User: How does this antibody Fv sit on its target, a bacterial UBP-type domain-containing protein?
Target: MAQECAHLDQIRITDTDKHVCEDCVKTGSSWVHLRLCLSCGHVGCCDSSPNRHASKHFITSGHPLVRSIEAGESWVWCYVDRVVAGELAE
Starting design: VH: QVQLVQSGGGVVQPRRSLRLSCAASGFTSTFYYDHWVRQAPGKGLEWVAVILYDGSVKYYADSVKGRFTVSRDNSKNTLYLQMNSLRAEDTSVYYCARESLSIDPETDDLEIEITWGQGTLVTVSS VL: QPVLTQPPSASGSPGQRVTISCSGSSSKSVDFAVNWYQQLPGTAPKLLIYSNNQRASGVPDRFSGSKSGTSASLAISGLQSEDEAVYYCAALPFNRPQGDVFGGGTKLTVL

Backbone model:
């Protein structure tokens, strides 16, 4: 795991059964890729998506870490440090 | 009317030090990154350093790591770049920039605003 | 380290549309936002486009941005003489903790 990030102690949740962007479904919007907030379990859409809900969640909640939940991706992103902060299994 | 006003540049000999200042005024944002970006004469832009609004995050380009230190004094609303062990290749116009992030309450969109200082020339010459 | 490649120059006549490309070296850069900056001669850079396609405050709608895969594009329609400047794309590097990586810049000449 990369150790450039000082926020890894804020990880509380590492997996989800959700397969949708929670905010996009409320409005019938679309997404490209999904990110799981590792502090609270929020699932939001990536920055390539029209609504960018994962980044908005970071701004409103202060939760620094997301992981990709796309198949074949295991990386963790830190919004505060702007770095890939490590990888999680699965 | 946000503004970044820079000071502290000049001509300096190699291996000496210089401190640049960037004073901020008029900003209302509460979440922002302050950056130093430099441009050698006739060349493109090169990112140098970044600091989060509360000082908790600092990163440096490899070309300056170990020689330059970014800092801020929030009581003076001022950003600093301490440049030690200066080399000829550090000769550049140095810009500070503030990157502010917020959610627009009317559109619910993530907005990014970037304000630049006027630039300060640093010349490292024997 | 990631590289953003721009053509070194571009040109157009007043009223025409020009596009400036910005190509990344990694497919993972697709997930990170691309910004565009304008630098008029002798001045500081100015943000034009953030988040791939969002115009900064005060930027005319004749400037637009797009991104597809590892390529980003800045389009300028209704070209005017004051658009003569150097244009830079920028994006965060995926593989290490740093600030933005800038492209080499494209000098736009209005003929």

Expert: VH Y33 and VH E99 meet target R82, while VH F31, VH L101 and VH I103 cover a helix around I59. VL loops reach R35, R52, W77 and V84.

Binder residues carry VH or VL, numbered sequentially along each chain; unprefixed residues are the target's. All structures and outcomes here are computed, not measured. Each variant builds on the incumbent, the best design so far.

User: Should I worry about VL K28->S/F94->P/N95->Y? Of these, only VL F94 has a steady contact, against V84.

Expert: No, predicted binding improves, making this the incumbent. VL P94 forms a backbone hydrogen bond with V84, VL Y95 packs against M1 and V84, and VL S28 stays free. Better pairing with that strand may outweigh losing the contacts of VH F31 with I59 and VH V57 with D81.

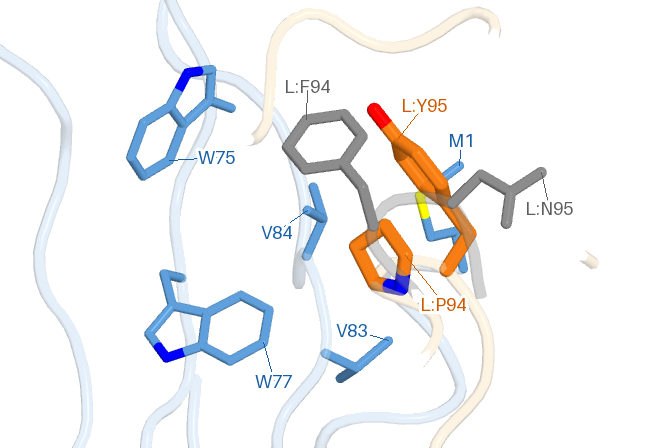
VL F94->P/N95->Y near M1, W75, W77, V83 and V84, with old side chains gray, new ones orange and target residues blue. In every panel, a dashed line is a polar contact in that particular model; the text counts only contacts that most of the models share.

User: VH I103 rests on K56 and I59; VH D108 holds K56 by a backbone hydrogen bond and salt bridge. Which way does VH I103->V/D108->G push binding?

Expert: Downward, in the prediction. Valine keeps both contacts and adds T60; glycine keeps only the backbone bond. Despite new VL contacts with H33 and R52, valine may fit less snugly, or glycine may loosen the loop.

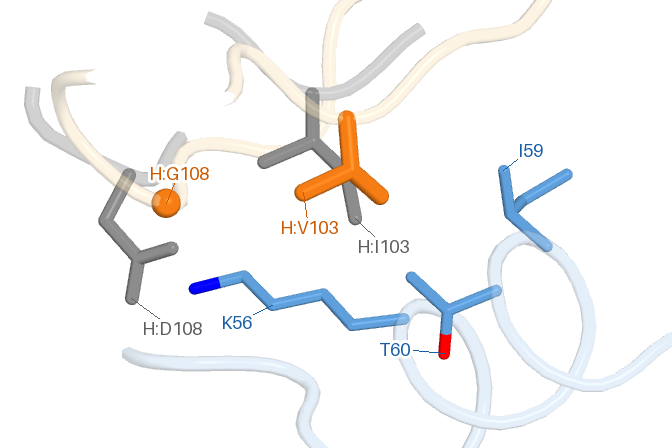
VH I103->V/D108->G beside K56, I59 and T60.

User: VL L92 lies against R82, and VL P94 bonds to V84. What does VL L92->Q/P94->F do to affinity?

Expert: It lowers predicted affinity. Glutamine adds a hydrogen bond to R82's backbone, while phenylalanine keeps the V84 bond and packs against W75, W77 and V84. These gains don't explain the drop; perhaps proline's rigidity matters.

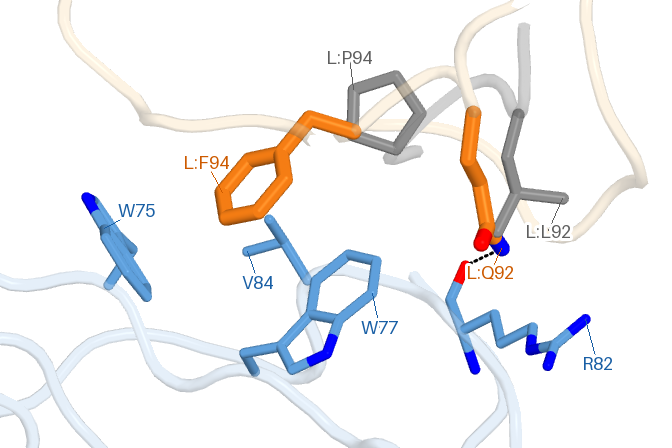
VL L92->Q/P94->F with W75, W77, R82 and V84.

User: VH Y33 hydrogen-bonds to the Y79 and V80 backbone and leans on R82, which salt-bridges VH E99. Does VH Y33->H/E99->F outperform the incumbent?

Expert: No, it is predicted to fall far behind, with no reliable pose. Histidine lacks tyrosine's reach and phenylalanine cannot balance arginine's charge, so either could undo this anchor.

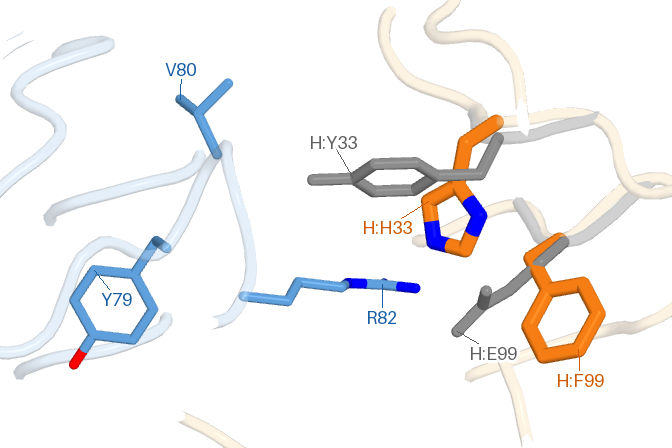
VH Y33->H/E99->F laid onto the earlier pose, near Y79, V80 and R82.

User: Could VH E99->I/L110->T with VL L92->H wreck binding? VH E99 and VL L92 meet R82; VH L110 touches I59 and bonds to R52 through its backbone.

Expert: Yes, predicted binding worsens sharply, and the placement becomes uncertain. Losing R82's charge partner again is a plausible cause, though the other mutations may contribute.

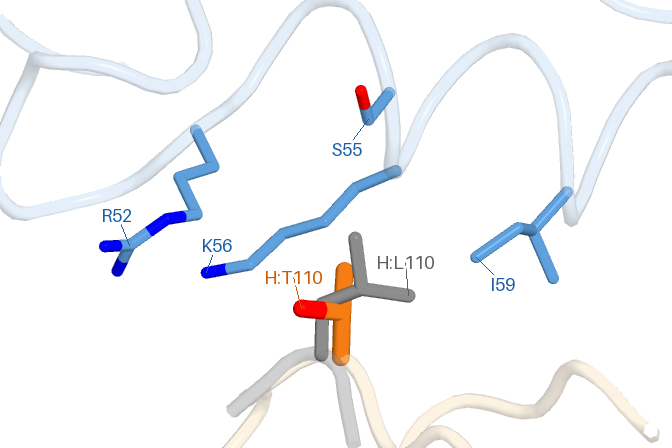
VH L110->T near R52, S55, K56 and I59.

User: VL P97 sits against V83, and VH L110 against the helix. Where does VH L110->Y with VL P97->E send binding?

Expert: Steeply downward, by prediction. Tyrosine keeps the R52 bond and spreads across R52, S55, K56 and I59, but glutamate leaves V83 and merely grazes Q3. Losing proline's nonpolar contact may outweigh the added packing.

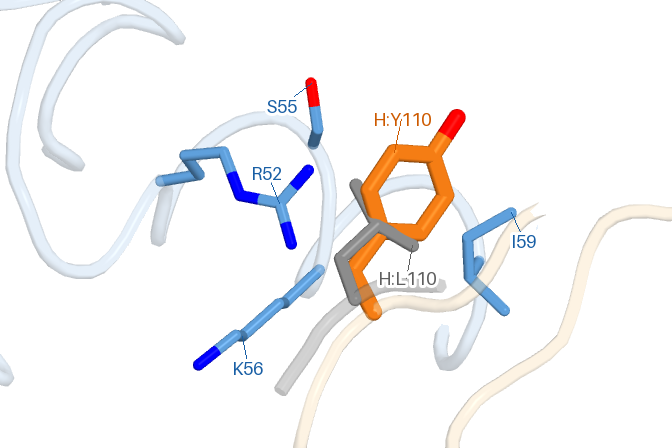
VH L110->Y against R52, S55, K56 and I59.

User: How does VH Y33->I with VL P94->L affect affinity? The old residues hydrogen-bond to the backbone at Y79 and V80, and at V84, respectively.

Expert: Predicted affinity drops greatly, and no trustworthy pose emerges. Isoleucine cannot replace tyrosine's hydroxyl, and leucine may relax the VL loop.

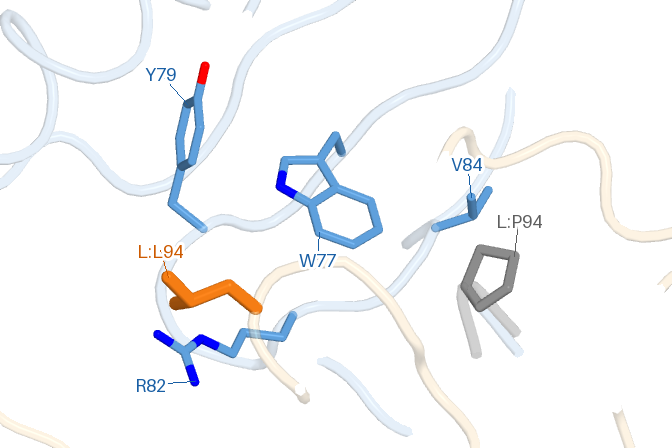
VL P94->L laid onto the earlier pose, near W77, Y79, R82 and V84.

User: VH Y59 packs against and hydrogen-bonds to D81; VL D31 just brushes S48. Does VH Y59->L with VL D31->T beat the incumbent?

Expert: No, it is predicted to do far worse. Leucine scarcely reaches D81, and threonine finds no steady partner. Losing tyrosine's ring and hydroxyl is the likelier cause.

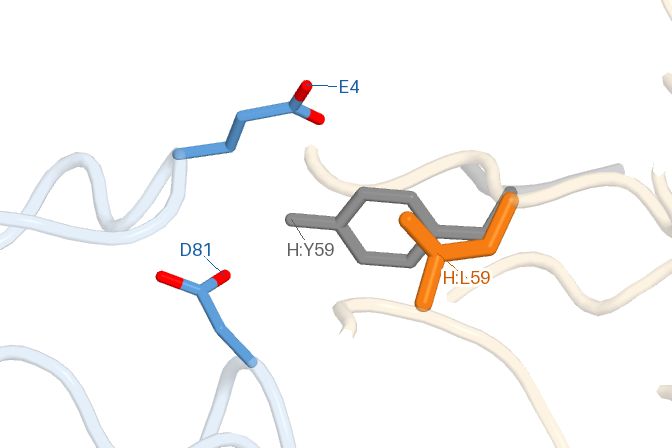
VH Y59->L near E4 and D81.

User: VL F32 has no steady target contact in the incumbent. Is VL F32->N cause for concern?

Expert: No, it should enhance binding, according to the prediction, and it is carried forward. Asparagine makes no steady contact either, but VL S29 gains a hydrogen bond to W75. Removing the bulky ring may let the loop settle.

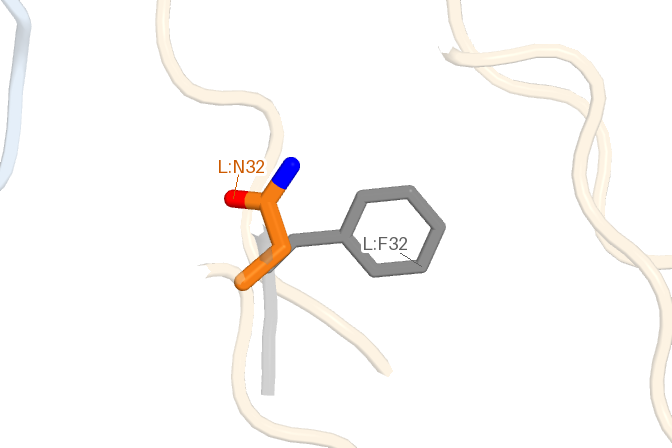
VL F32->N, with no target residue close enough to draw.

User: VH L101 touches I59, while VL A33 has no regular partner. In which direction does VH L101->I with VL A33->N move binding?

Expert: Upward, as modelled, giving a new incumbent. Isoleucine keeps I59 and asparagine hydrogen-bonds to D47. VH F31 also regains I59, and VL D31 salt-bridges R35. Both the hydrophobic and polar patches seem better matched, though neither mutation is isolated.

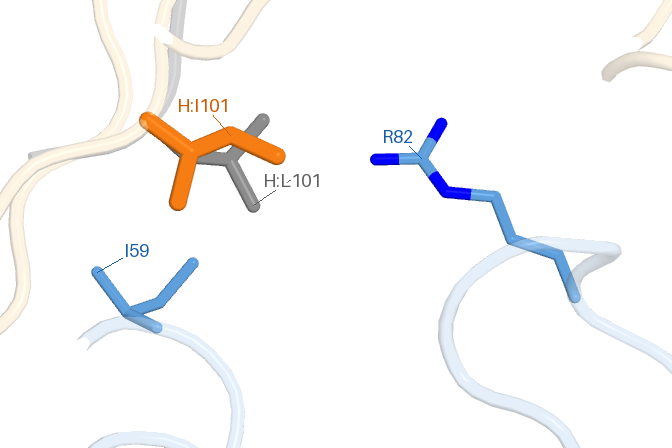
VH L101->I near I59 and R82.

User: VH F31 covers F58 and I59, and VH Y59 holds D81. What does VH F31->G/Y59->H do to affinity?

Expert: It lowers predicted affinity considerably. Glycine abandons the helix, and histidine keeps the D81 hydrogen bond without the packing. VL L92 gains W77, which apparently cannot replace the lost aromatic contacts.

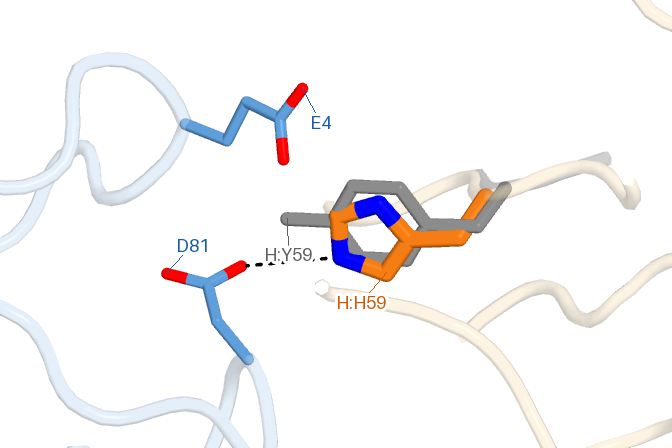
VH Y59->H near E4 and D81.

User: VH I103 contacts K56 and I59, VH D109 grazes K56, and VL Y95 rests on V84. Is VH I103->R/D109->E with VL Y95->W better than the incumbent?

Expert: No, the prediction is far worse, without a dependable pose. Arginine would put positive charge beside K56 and hydrophobic I59, a possible mismatch.

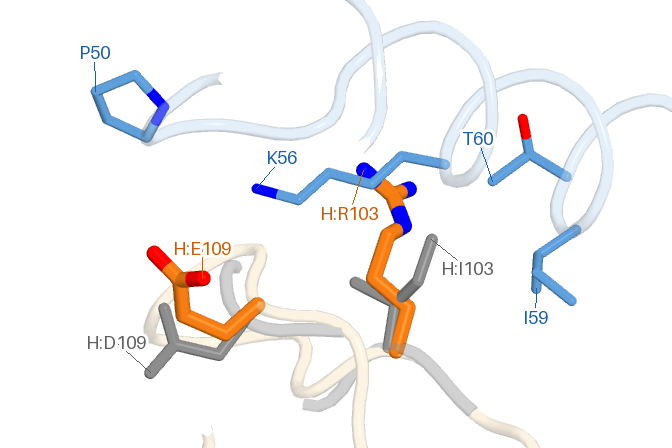
VH I103->R/D109->E near P50, K56, I59 and T60.

User: VH V57 only skims V80 and D81. Should I worry about VH V57->T/I103->F with VL Y95->W, which also alters the contacts at K56, I59 and V84?

Expert: Yes, predicted binding is much weaker. Threonine hydrogen-bonds to D81, phenylalanine adds T60 and tryptophan adds M1, so contacts don't explain it. Either larger ring might fit awkwardly.

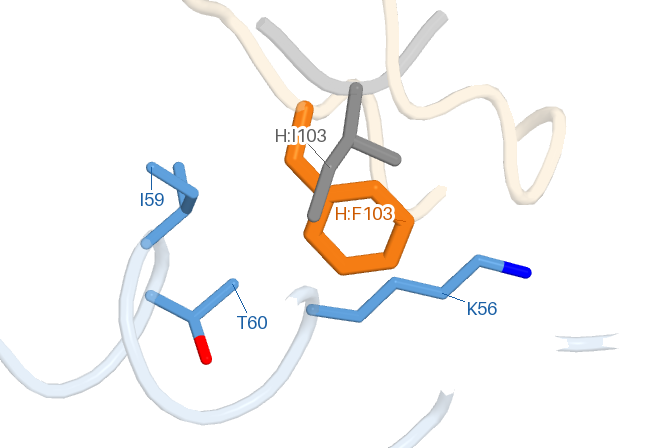
VH I103->F against K56, I59 and T60.

User: VL S51 hydrogen-bonds to R52, and VL Q54 lies against it. Which way does VL S51->Q/Q54->M push binding?

Expert: Predicted binding stays about level, so the incumbent stands. Glutamine keeps the hydrogen bond and both new residues pack against R52, suggesting a tolerant site.

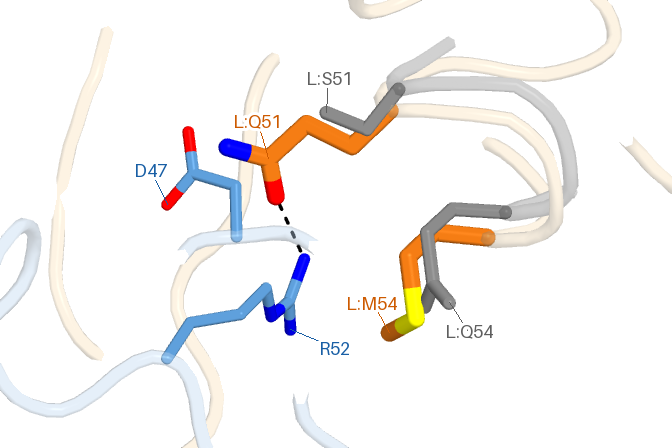
VL S51->Q/Q54->M near D47 and R52.

User: VH D108 salt-bridges K56, which VH D109 hardly touches. How does VH D108->Q/D109->E change affinity?

Expert: Predicted affinity holds roughly steady, and the incumbent stays. Glutamine loses the salt bridge but keeps the backbone bond, while glutamate remains peripheral. That bridge appears dispensable.

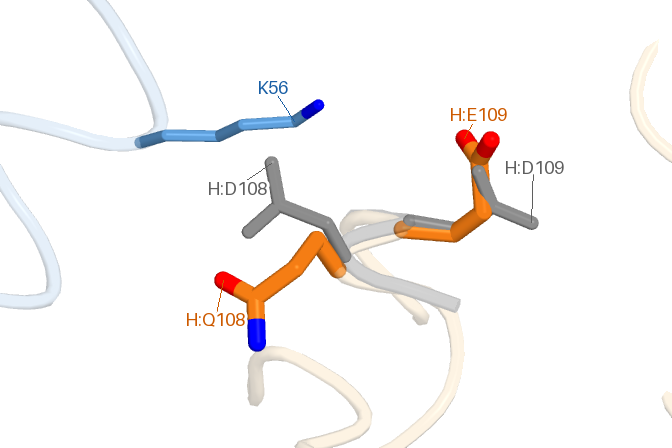
VH D108->Q/D109->E beside K56.

User: VH Y33 meets Y79, V80 and R82; VH L52 brushes V80; VL S29 now only grazes R35, E73 and W75. Does VH Y33->N/L52->F with VL S29->D outperform the incumbent?

Expert: No, it is predicted to do far worse, and its pose is unresolved. Asparagine is probably too short to replace tyrosine, and aspartate may repel E73.

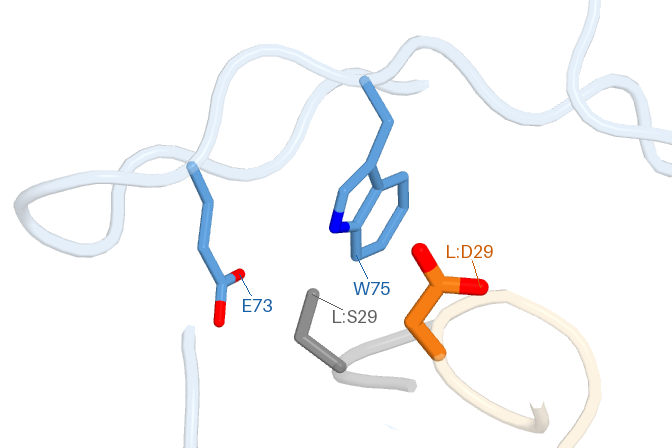
VL S29->D laid onto the earlier pose, near E73 and W75.

User: Which design is best overall?

Expert: The one combining VH L101->I with VL K28->S/F32->N/A33->N/F94->P/N95->Y. It is predicted to bind far better than the start, with a confidently modelled interface.
Final design: VH: QVQLVQSGGGVVQPRRSLRLSCAASGFTSTFYYDHWVRQAPGKGLEWVAVILYDGSVKYYADSVKGRFTVSRDNSKNTLYLQMNSLRAEDTSVYYCARESISIDPETDDLEIEITWGQGTLVTVSS VL: QPVLTQPPSASGSPGQRVTISCSGSSSSSVDNNVNWYQQLPGTAPKLLIYSNNQRASGVPDRFSGSKSGTSASLAISGLQSEDEAVYYCAALPPYRPQGDVFGGGTKLTVL

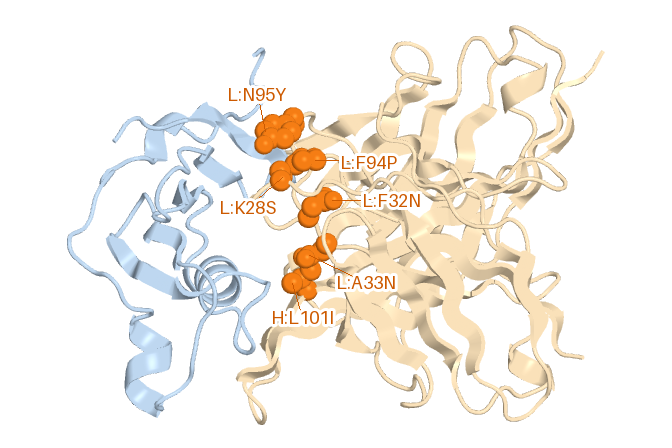
The final complex, with the target pale blue, the binder pale orange and side chains differing from the start as orange spheres.

User: What does this target want from a binder?

Expert: Around Y79 to R82, the predictions favor tyrosines at VH 33 and VH 59 for hydrogen bonding and packing, plus VH E99 to pair with R82. On the helix, they favor aromatic VH F31 and medium aliphatic residues at VH 101, VH 103 and VH 110.

Along V83 and V84, they favor VL P94, VL Y95 and VL P97, with VL L92 against R82 and VL V30 against W75, W77 and V84. Small polar residues suit VL 32 and VL 33, the latter bonding to D47, while VL D31 pairs with R35. VH 108, VH 109, VL 51 and VL 54 tolerate some change.

The predictions argue against removing the anchoring tyrosines or R82's charge partner, putting charge or bulk at VH 103, and adding contacts for their own sake. Most mutations come in groups, so these individual preferences remain inferences.